Biochemist: The target is adenylate kinase: MKRNLVLLGPPGAGKGTVAKRLAAEHGYLHLSTGDVLREEVAAGSELGRRAKSYMDAGELVPDELILAMVRERVAGKSGVLFDGFPRTLAQAQGLEGIAPVEAVIFLELGREEVIRRLSARRVCPRCGALYNLITQPPKEDARCDRCGAGLSQRDDDKPEVISRRFEVYMRDSTPLVDYYRERGILVRVDASRPPEEVYAQVVRALCDDRP
The starting design is a 94-residue minibinder: MRREEIGLEKLLYAVLDEFFYNPRPVFRPPRGFRPRTFREIKYELYFLYYGSDFDDPDVAYEAKQYLLLMFRFLERRSPRRAREFVRIMLRLFR

In silico complex, binder last:
Amino acid sequence: MKRNLVLLGPPGAGKGTVAKRLAAEHGYLHLSTGDVLREEVAAGSELGRRAKSYMDAGELVPDELILAMVRERVAGKSGVLFDGFPRTLAQAQGLEGIAPVEAVIFLELGREEVIRRLSARRVCPRCGALYNLITQPPKEDARCDRCGAGLSQRDDDKPEVISRRFEVYMRDSTPLVDYYRERGILVRVDASRPPEEVYAQVVRALCDDRP
Amino acid sequence: MRREEIGLEKLLYAVLDEFFYNPRPVFRPPRGFRPRTFREIKYELYFLYYGSDFDDPDVAYEAKQYLLLMFRFLERRSPRRAREFVRIMLRLFR
């Protein structure tokens, strides 16, 4: 299977679900750079102490420090799934010198489908249970299965908010998507399909020995 | 609240709106939030920035609530430190 992976896709495309399954079923190390930074700072490591001086001064932690921390965490690993990184073209280019990305899975989902999925979400304000009126509805309409409280829609799940998030995502991700497409490692997956079909597409692409 | 503090709050909401797409958030503290020193809160801002997949709307929503909670905690105790928090936030989330 391909070793170093990046997941991309608009809100609601299912990146988190795919990431969890890949980690559980195929042994990918799910790497969060924020957790890496927190651990290095807490441990008082050389890299953590250097990052801490920037943080104390209120400055950006240089990408080279973040990349050095990532390099240490991926050393000797058979497969890594990067989460929330890279976010910029510069970070993607720096990552190539540390841990070359072998596949970028782009979960494609259209604006109308994103709006439909996210606007159907509901949350229990009492216990935090999550529902989706389309894919995981409550047993009794508008009621939490766990505690019986009335369900609410989050403010950021209103269609106009979702549409703006989709637009910003598409605008901001284009340079990164183009970079990986030009390198021939971008794999497009139709995220409008049922979750099992989406996951099967991903696994097939990671086992395929063709680009 | 002084006029300077009101201006910082407007700036915070403008950044949150740009980054999290929610112009009028309902403020609710995350579970387990505890008062912290300014240094600890500043470090949490960095860990949040580097560790969050803001394309995930659940992550973005929780991050927004956490940022507002940290800002309000600082605002009540030290407007100077609240201004520094917003300045760092703007530097990170640009």
Where does it sit?

Structural biologist: Binder helix 2 lays Y43, Y46, F47 and Y50 against a largely nonpolar target patch around L37, V41, M55 and V61. The following loop and helix 3 reach the target's R87, R121 and R154. All structures and outcomes here are computed, with no experiment behind them. Mutated residues are always the binder's, and their partners the target's.

Biochemist: In the first trial, would R31→A + Y43→L + Y46→L make a stronger or weaker candidate?

Structural biologist: Much weaker, the prediction says. L43 keeps K52 and M55 but loses V41 and D56, while L46 retains only M55. Leucine lacks tyrosine's reach and hydroxyl, which probably explains the lost packing and the lost hydrogen bonds to D56 and the E59 backbone. Position 31 has no steady contact either way. The start remains the parent.

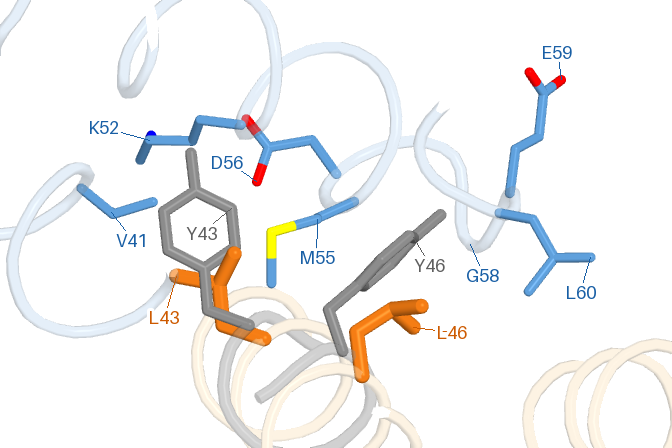
Y43→L and Y46→L near target M55, D56 and E59, with old side chains gray, new ones orange and target residues blue. Here and below, any dashes link polar atoms that lie close in one sampled model; some don't hold up in repeat predictions, and the text doesn't count them.

Biochemist: How would you characterise F47→D + G51→A + F54→L?

Structural biologist: Unfavourable: predicted binding suffers. F47 covers L37, R38, V41 and M55, whereas aspartate offers only a salt bridge to R38, and the binder's E44 loses its own bridge to that arginine. The pose shifts, the backbone hydrogen bond at 51 moves from S32 to R87, and L54 loses the packing on R87. One charge pair seems poor compensation for two rings.

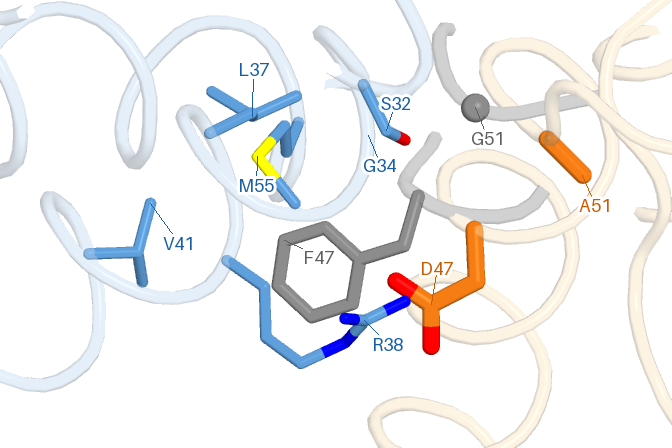
F47→D and G51→A beside target S32, L37, R38 and M55.

Biochemist: Does V26→T + F54→T + D56→E weaken or strengthen the grip?

Structural biologist: It is predicted to weaken it. Binder loop positions 26 and 56 only graze the target before and after. The clearest change is that threonine, like leucine, fails to replace F54 against R87. A flat ring suits an arginine's face, so that loss is a plausible cause.

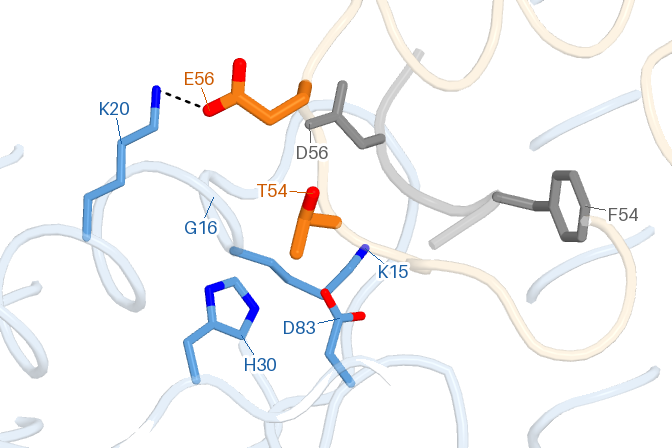
D56→E and F54→T near target K15, G16 and D83, with the old binder laid onto the new pose.

Biochemist: Could L11→E + V26→R + Y43→H cost some grip?

Structural biologist: No, the modelled grip tightens, and this becomes the parent. H43 packs less widely than tyrosine but keeps K52, M55 and the hydrogen bond to D56. R26 bonds to D155 through its backbone, and the binder's K64 gains a salt bridge to D156. E11, in helix 1, has no steady contact. No single mutation can be credited.

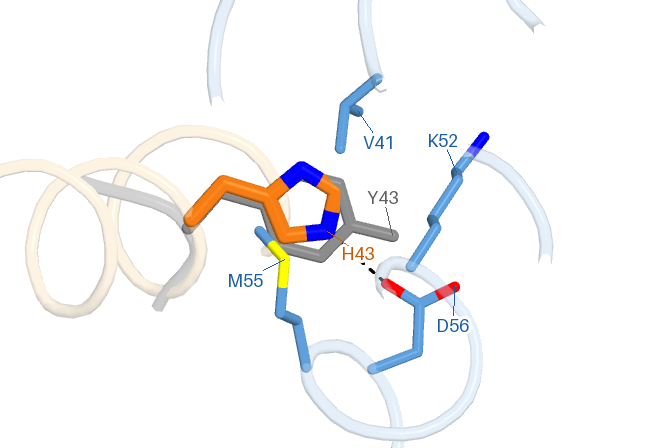
Y43→H beside target V41, K52, M55 and D56.

Biochemist: Would H43→Y + F47→Y + L90→R be stronger or weaker than that parent?

Structural biologist: Stronger, by prediction, so it takes over as parent. Restored Y43 regains packing on V41 and D56. Y47 keeps a ring against L37, R38 and M55, though it drops V41. R90, in helix 4, makes no steady contact. Fuller coverage at 43 may help, but histidine was also part of an improvement, so the contacts leave the cause open.

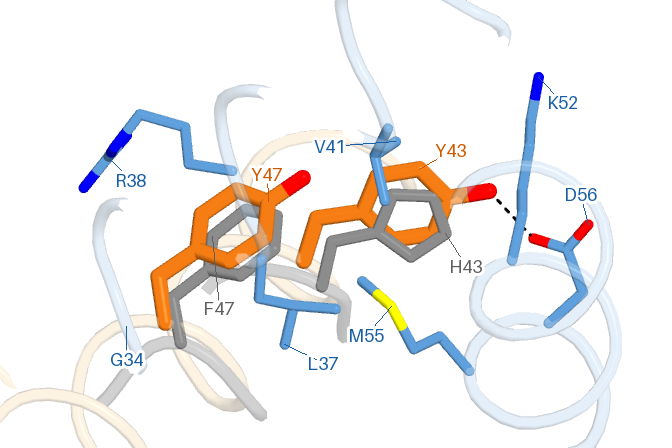
F47→Y and H43→Y among target L37, R38, V41, M55 and D56.

Biochemist: What is the effect of R28→K + Y50→R + Y61→F?

Structural biologist: Very unfavourable in the model. R50 gains a salt bridge to D63 and keeps I66, but gives up packing on L37 and V61 and the backbone hydrogen bond with G34. A flexible, charged chain probably fills this nonpolar spot poorly. F61 still rests on R154, K28 loses only a glancing contact, and the binder's K64 loses its bridge to D156.

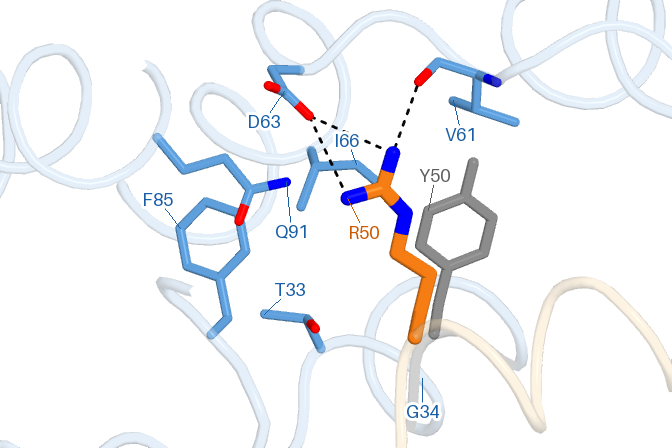
Y50→R near target G34, V61, D63 and I66.

Biochemist: Does Y47→I + Y49→I + K64→D strengthen or weaken the hold?

Structural biologist: The predicted hold is far weaker, and no reliable placement of the binder emerges. In the parent, Y47 packs on the nonpolar patch, Y49's backbone bonds to R87, and K64 pairs with D156. Aspartate could repel D156, and β-branched isoleucines may fit poorly, but there are no new contacts to test either idea.

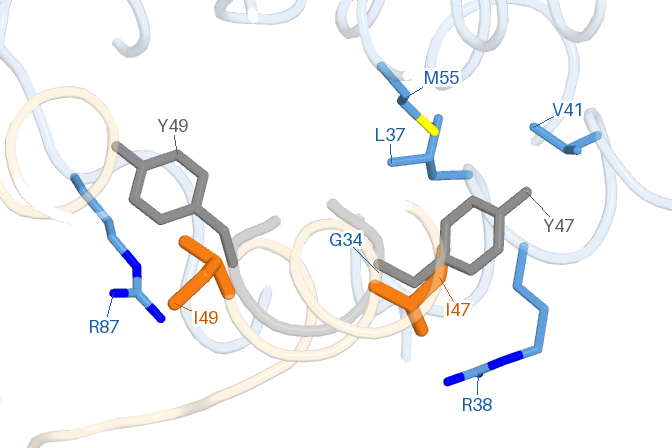
Y47→I and Y49→I with target L37, R38, M55 and R87.

Biochemist: Might R28→F + P57→L + K64→N loosen the grip?

Structural biologist: Yes, the computed grip loosens. F28 packs on V123, and L57, in helix 3, adds R165 to proline's contacts with P11 and L118. However, neutral N64 loses the salt bridge to D156. The extra packing may not make up for that bridge or for proline's rigidity.

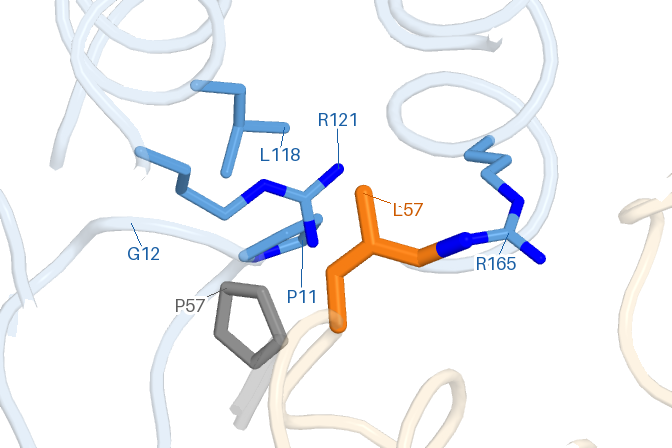
P57→L near target P11, L118 and R165.

Biochemist: Is Y47→P + G51→S + S52→Q a stronger or weaker candidate?

Structural biologist: Far weaker in the prediction, with no trustworthy bound arrangement. Proline removes the ring at 47 and would be expected to disrupt helix 2. The other mutations add bulk where the binder's backbone bonds to S32 and R87. Any of these could be responsible.

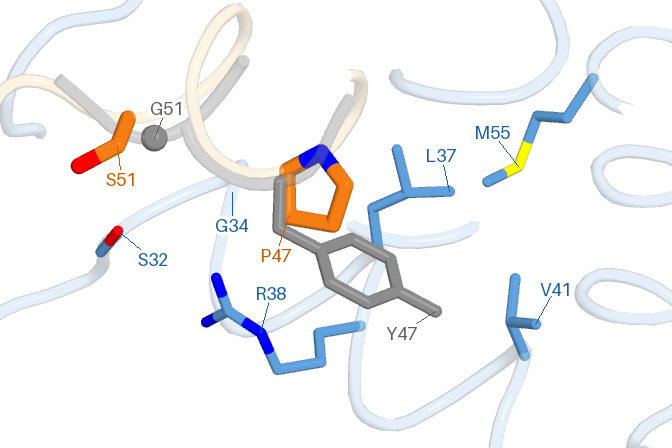
Y47→P and G51→S with target S32, L37, R38 and M55.

Biochemist: How does F20→S + R28→L + R39→L affect binding?

Structural biologist: Predicted binding suffers badly. R39, in helix 2, forms a salt bridge to the target's D56 despite lying near K52, and leucine merely brushes D56. Positions 20 and 28 lose faint contacts. The pose shifts and the binder's K64 parts from D156, suggesting that these peripheral residues help hold it in place.

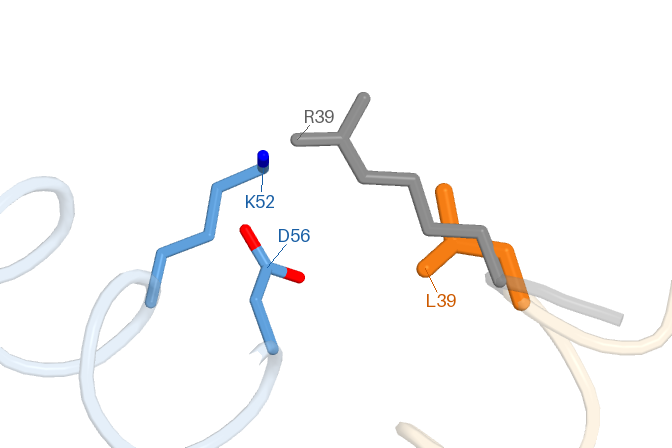
R39→L beside target K52 and D56.

Biochemist: Does Y21→N + N22→D + K42→R tighten or weaken the grip?

Structural biologist: Neither, the modelled grip is essentially unchanged, and the parent stays. In the loop, N21 keeps R164 but loses R165 and V168, while D22 brings a like charge near D156. R42 retains lysine's contacts with D56 and adds a hydrogen bond to the M55 backbone. The effects may cancel, or each may be small.

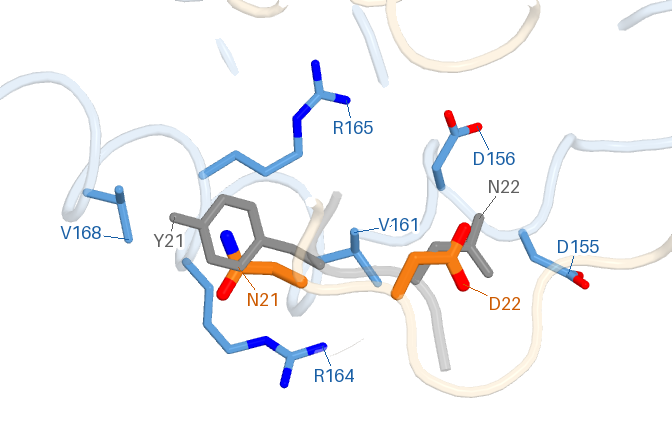
Y21→N and N22→D near target D156, R164, R165 and V168.

Biochemist: Could Y46→E + S52→T + Y61→D cost the binder its hold?

Structural biologist: Yes, the predicted hold loosens greatly. E46 touches M55 and L60 and bonds to the V61 backbone, but loses the ring's packing on G58, E59 and V61. T52 preserves the backbone bond to R87. D61 pairs with R154 yet sits near the like-charged D156. As with leucine, removing the ring at 46 is a likely contributor.

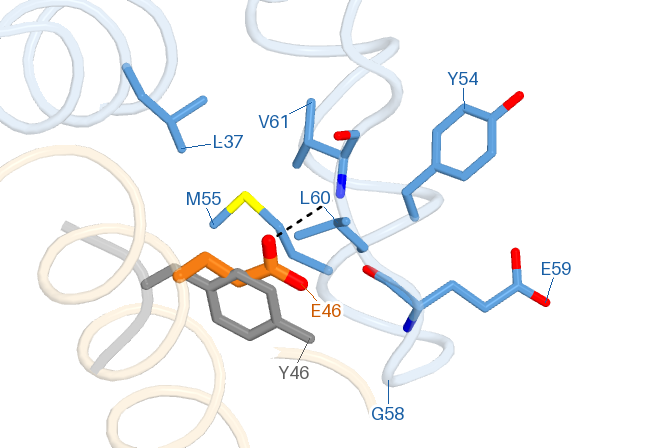
Y46→E beside target M55, G58, E59, L60 and V61.

Biochemist: Would R28→I + Y43→W + P57→T be stronger or weaker?

Structural biologist: Much weaker, as modelled. W43 keeps most of tyrosine's contacts, including the hydrogen bond to D56, but T57 leaves P11 and L118, and I28 has no steady partner. The pose shifts, and binder residues 50 to 52 lose their original backbone bonds to T33, S32 and R87. Either tryptophan's bulk or the missing proline could unseat them.

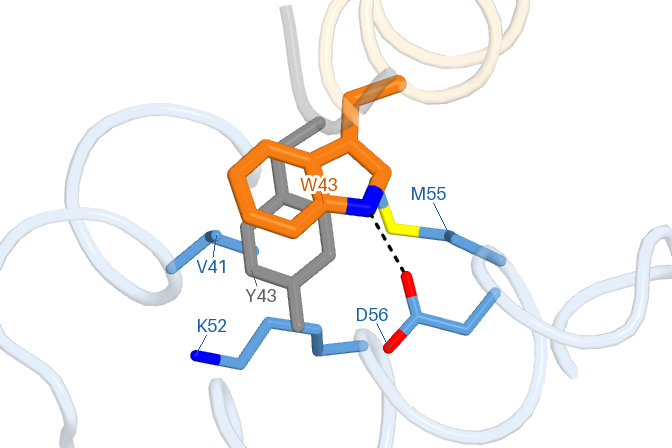
Y43→W beside target V41, K52, M55 and D56.

Biochemist: How would you describe the effect of Y47→Q + S52→V + A60→Q?

Structural biologist: Strongly unfavourable for predicted binding. Q47 hydrogen-bonds to D35 and packs on G34 and R38, but abandons L37 and M55. The binder's E44 also loses its bridge to R38. V52 keeps the backbone bond to R87, and Q60, in helix 3, gains a hydrogen bond to R165. New polar contacts apparently cannot replace the nonpolar packing.

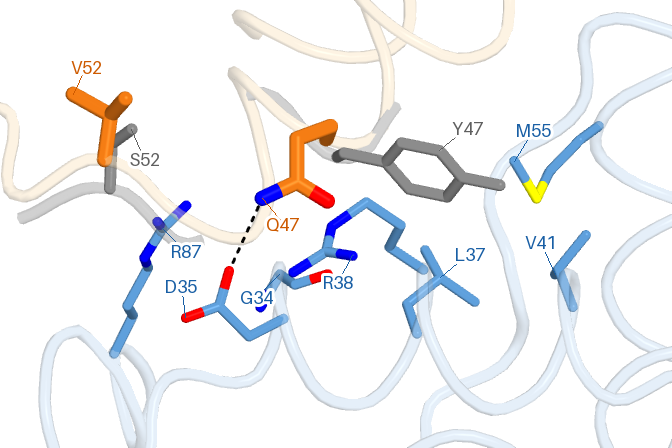
Y47→Q and S52→V near target D35, L37, M55 and R87.

Biochemist: Does Y47→R + D53→S + R91→K weaken or strengthen the grip?

Structural biologist: It weakens the computed grip. R47 forms a salt bridge to D35, but also leaves L37 and M55 and puts positive charge beside R38. S53 escapes the like charge of D83 while losing the bridge to K15. K91 preserves the pairing with E59, so the first two mutations are likelier causes.

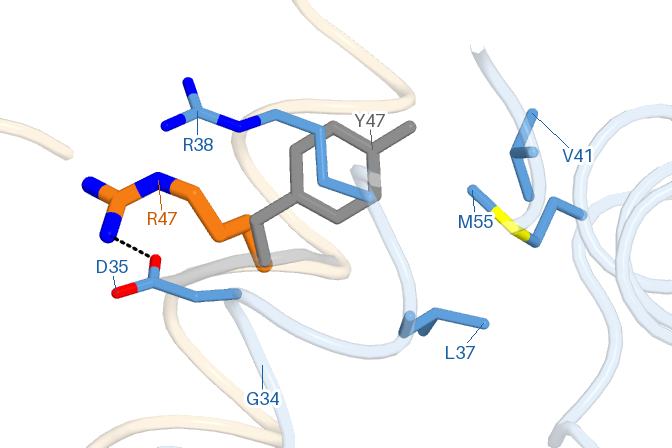
Y47→R near target D35, L37, R38 and M55.

Biochemist: Could R39→D + D56→S + I88→Y cost some grip?

Structural biologist: Yes, a great deal, by prediction. D39 turns attraction to the target's D56 into a like-charge encounter, and the pose shifts, as it does with leucine there. The binder's S56 loses only a faint contact. In helix 4, Y88 trades packing on G58 for a hydrogen bond to its backbone. Charge reversal is the most obvious suspect.

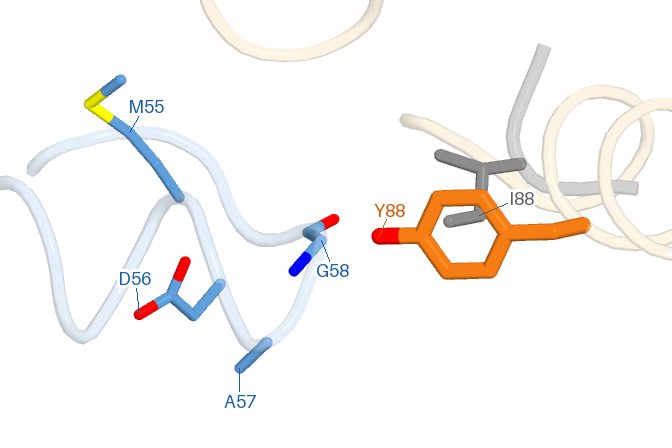
I88→Y near target A57 and G58, with the old binder laid onto the new pose.

Biochemist: Which design is best overall?

Structural biologist: The parent from the fifth trial, carrying L11→E + V26→R + F47→Y + L90→R. Its modelled interface is confident, and it is predicted to bind far better than the start. Of those four positions only 47 has a steady target contact in this design, so direct contacts explain the gain only partly.
Its sequence is: MRREEIGLEKELYAVLDEFFYNPRPRFRPPRGFRPRTFREIKYELYYLYYGSDFDDPDVAYEAKQYLLLMFRFLERRSPRRAREFVRIMRRLFR

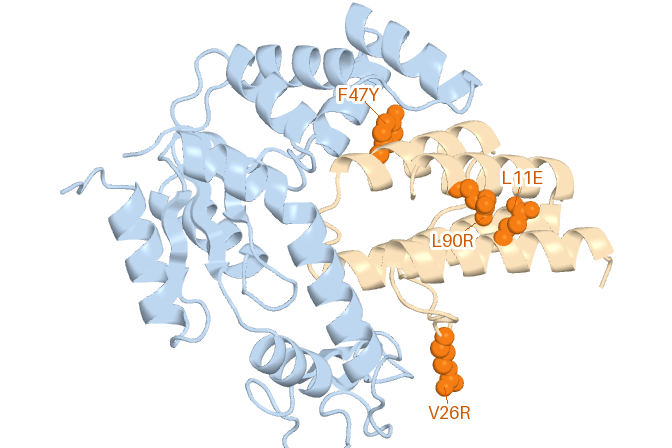
The final complex, with the target pale blue, the binder pale orange and side chains that differ from the start as orange spheres.

Biochemist: So what does this target want from a binder?

Structural biologist: The predictions favour aromatic rings on helix 2, covering the target's L37, V41, M55, V61 and I66: tyrosine at 46 and 50, tyrosine or phenylalanine at 47, and tyrosine or histidine at 43, bonding to the target's D56. They favour keeping the binder's G51 and S52, whose backbones meet S32 and R87, along with F54 against R87 and P57 against P11 and L118.

Around that core they favour matched charges, pairing binder R39 with target D56, E44 with R38, D53 with K15 and K64 with D156. Binder positions 21, 22 and 42 look more tolerant. Because mutations come in groups, each preference is an inference, but the predictions weigh against trading core rings for aliphatic or charged chains or glutamine, placing proline in helix 2, and removing or reversing the surrounding charges.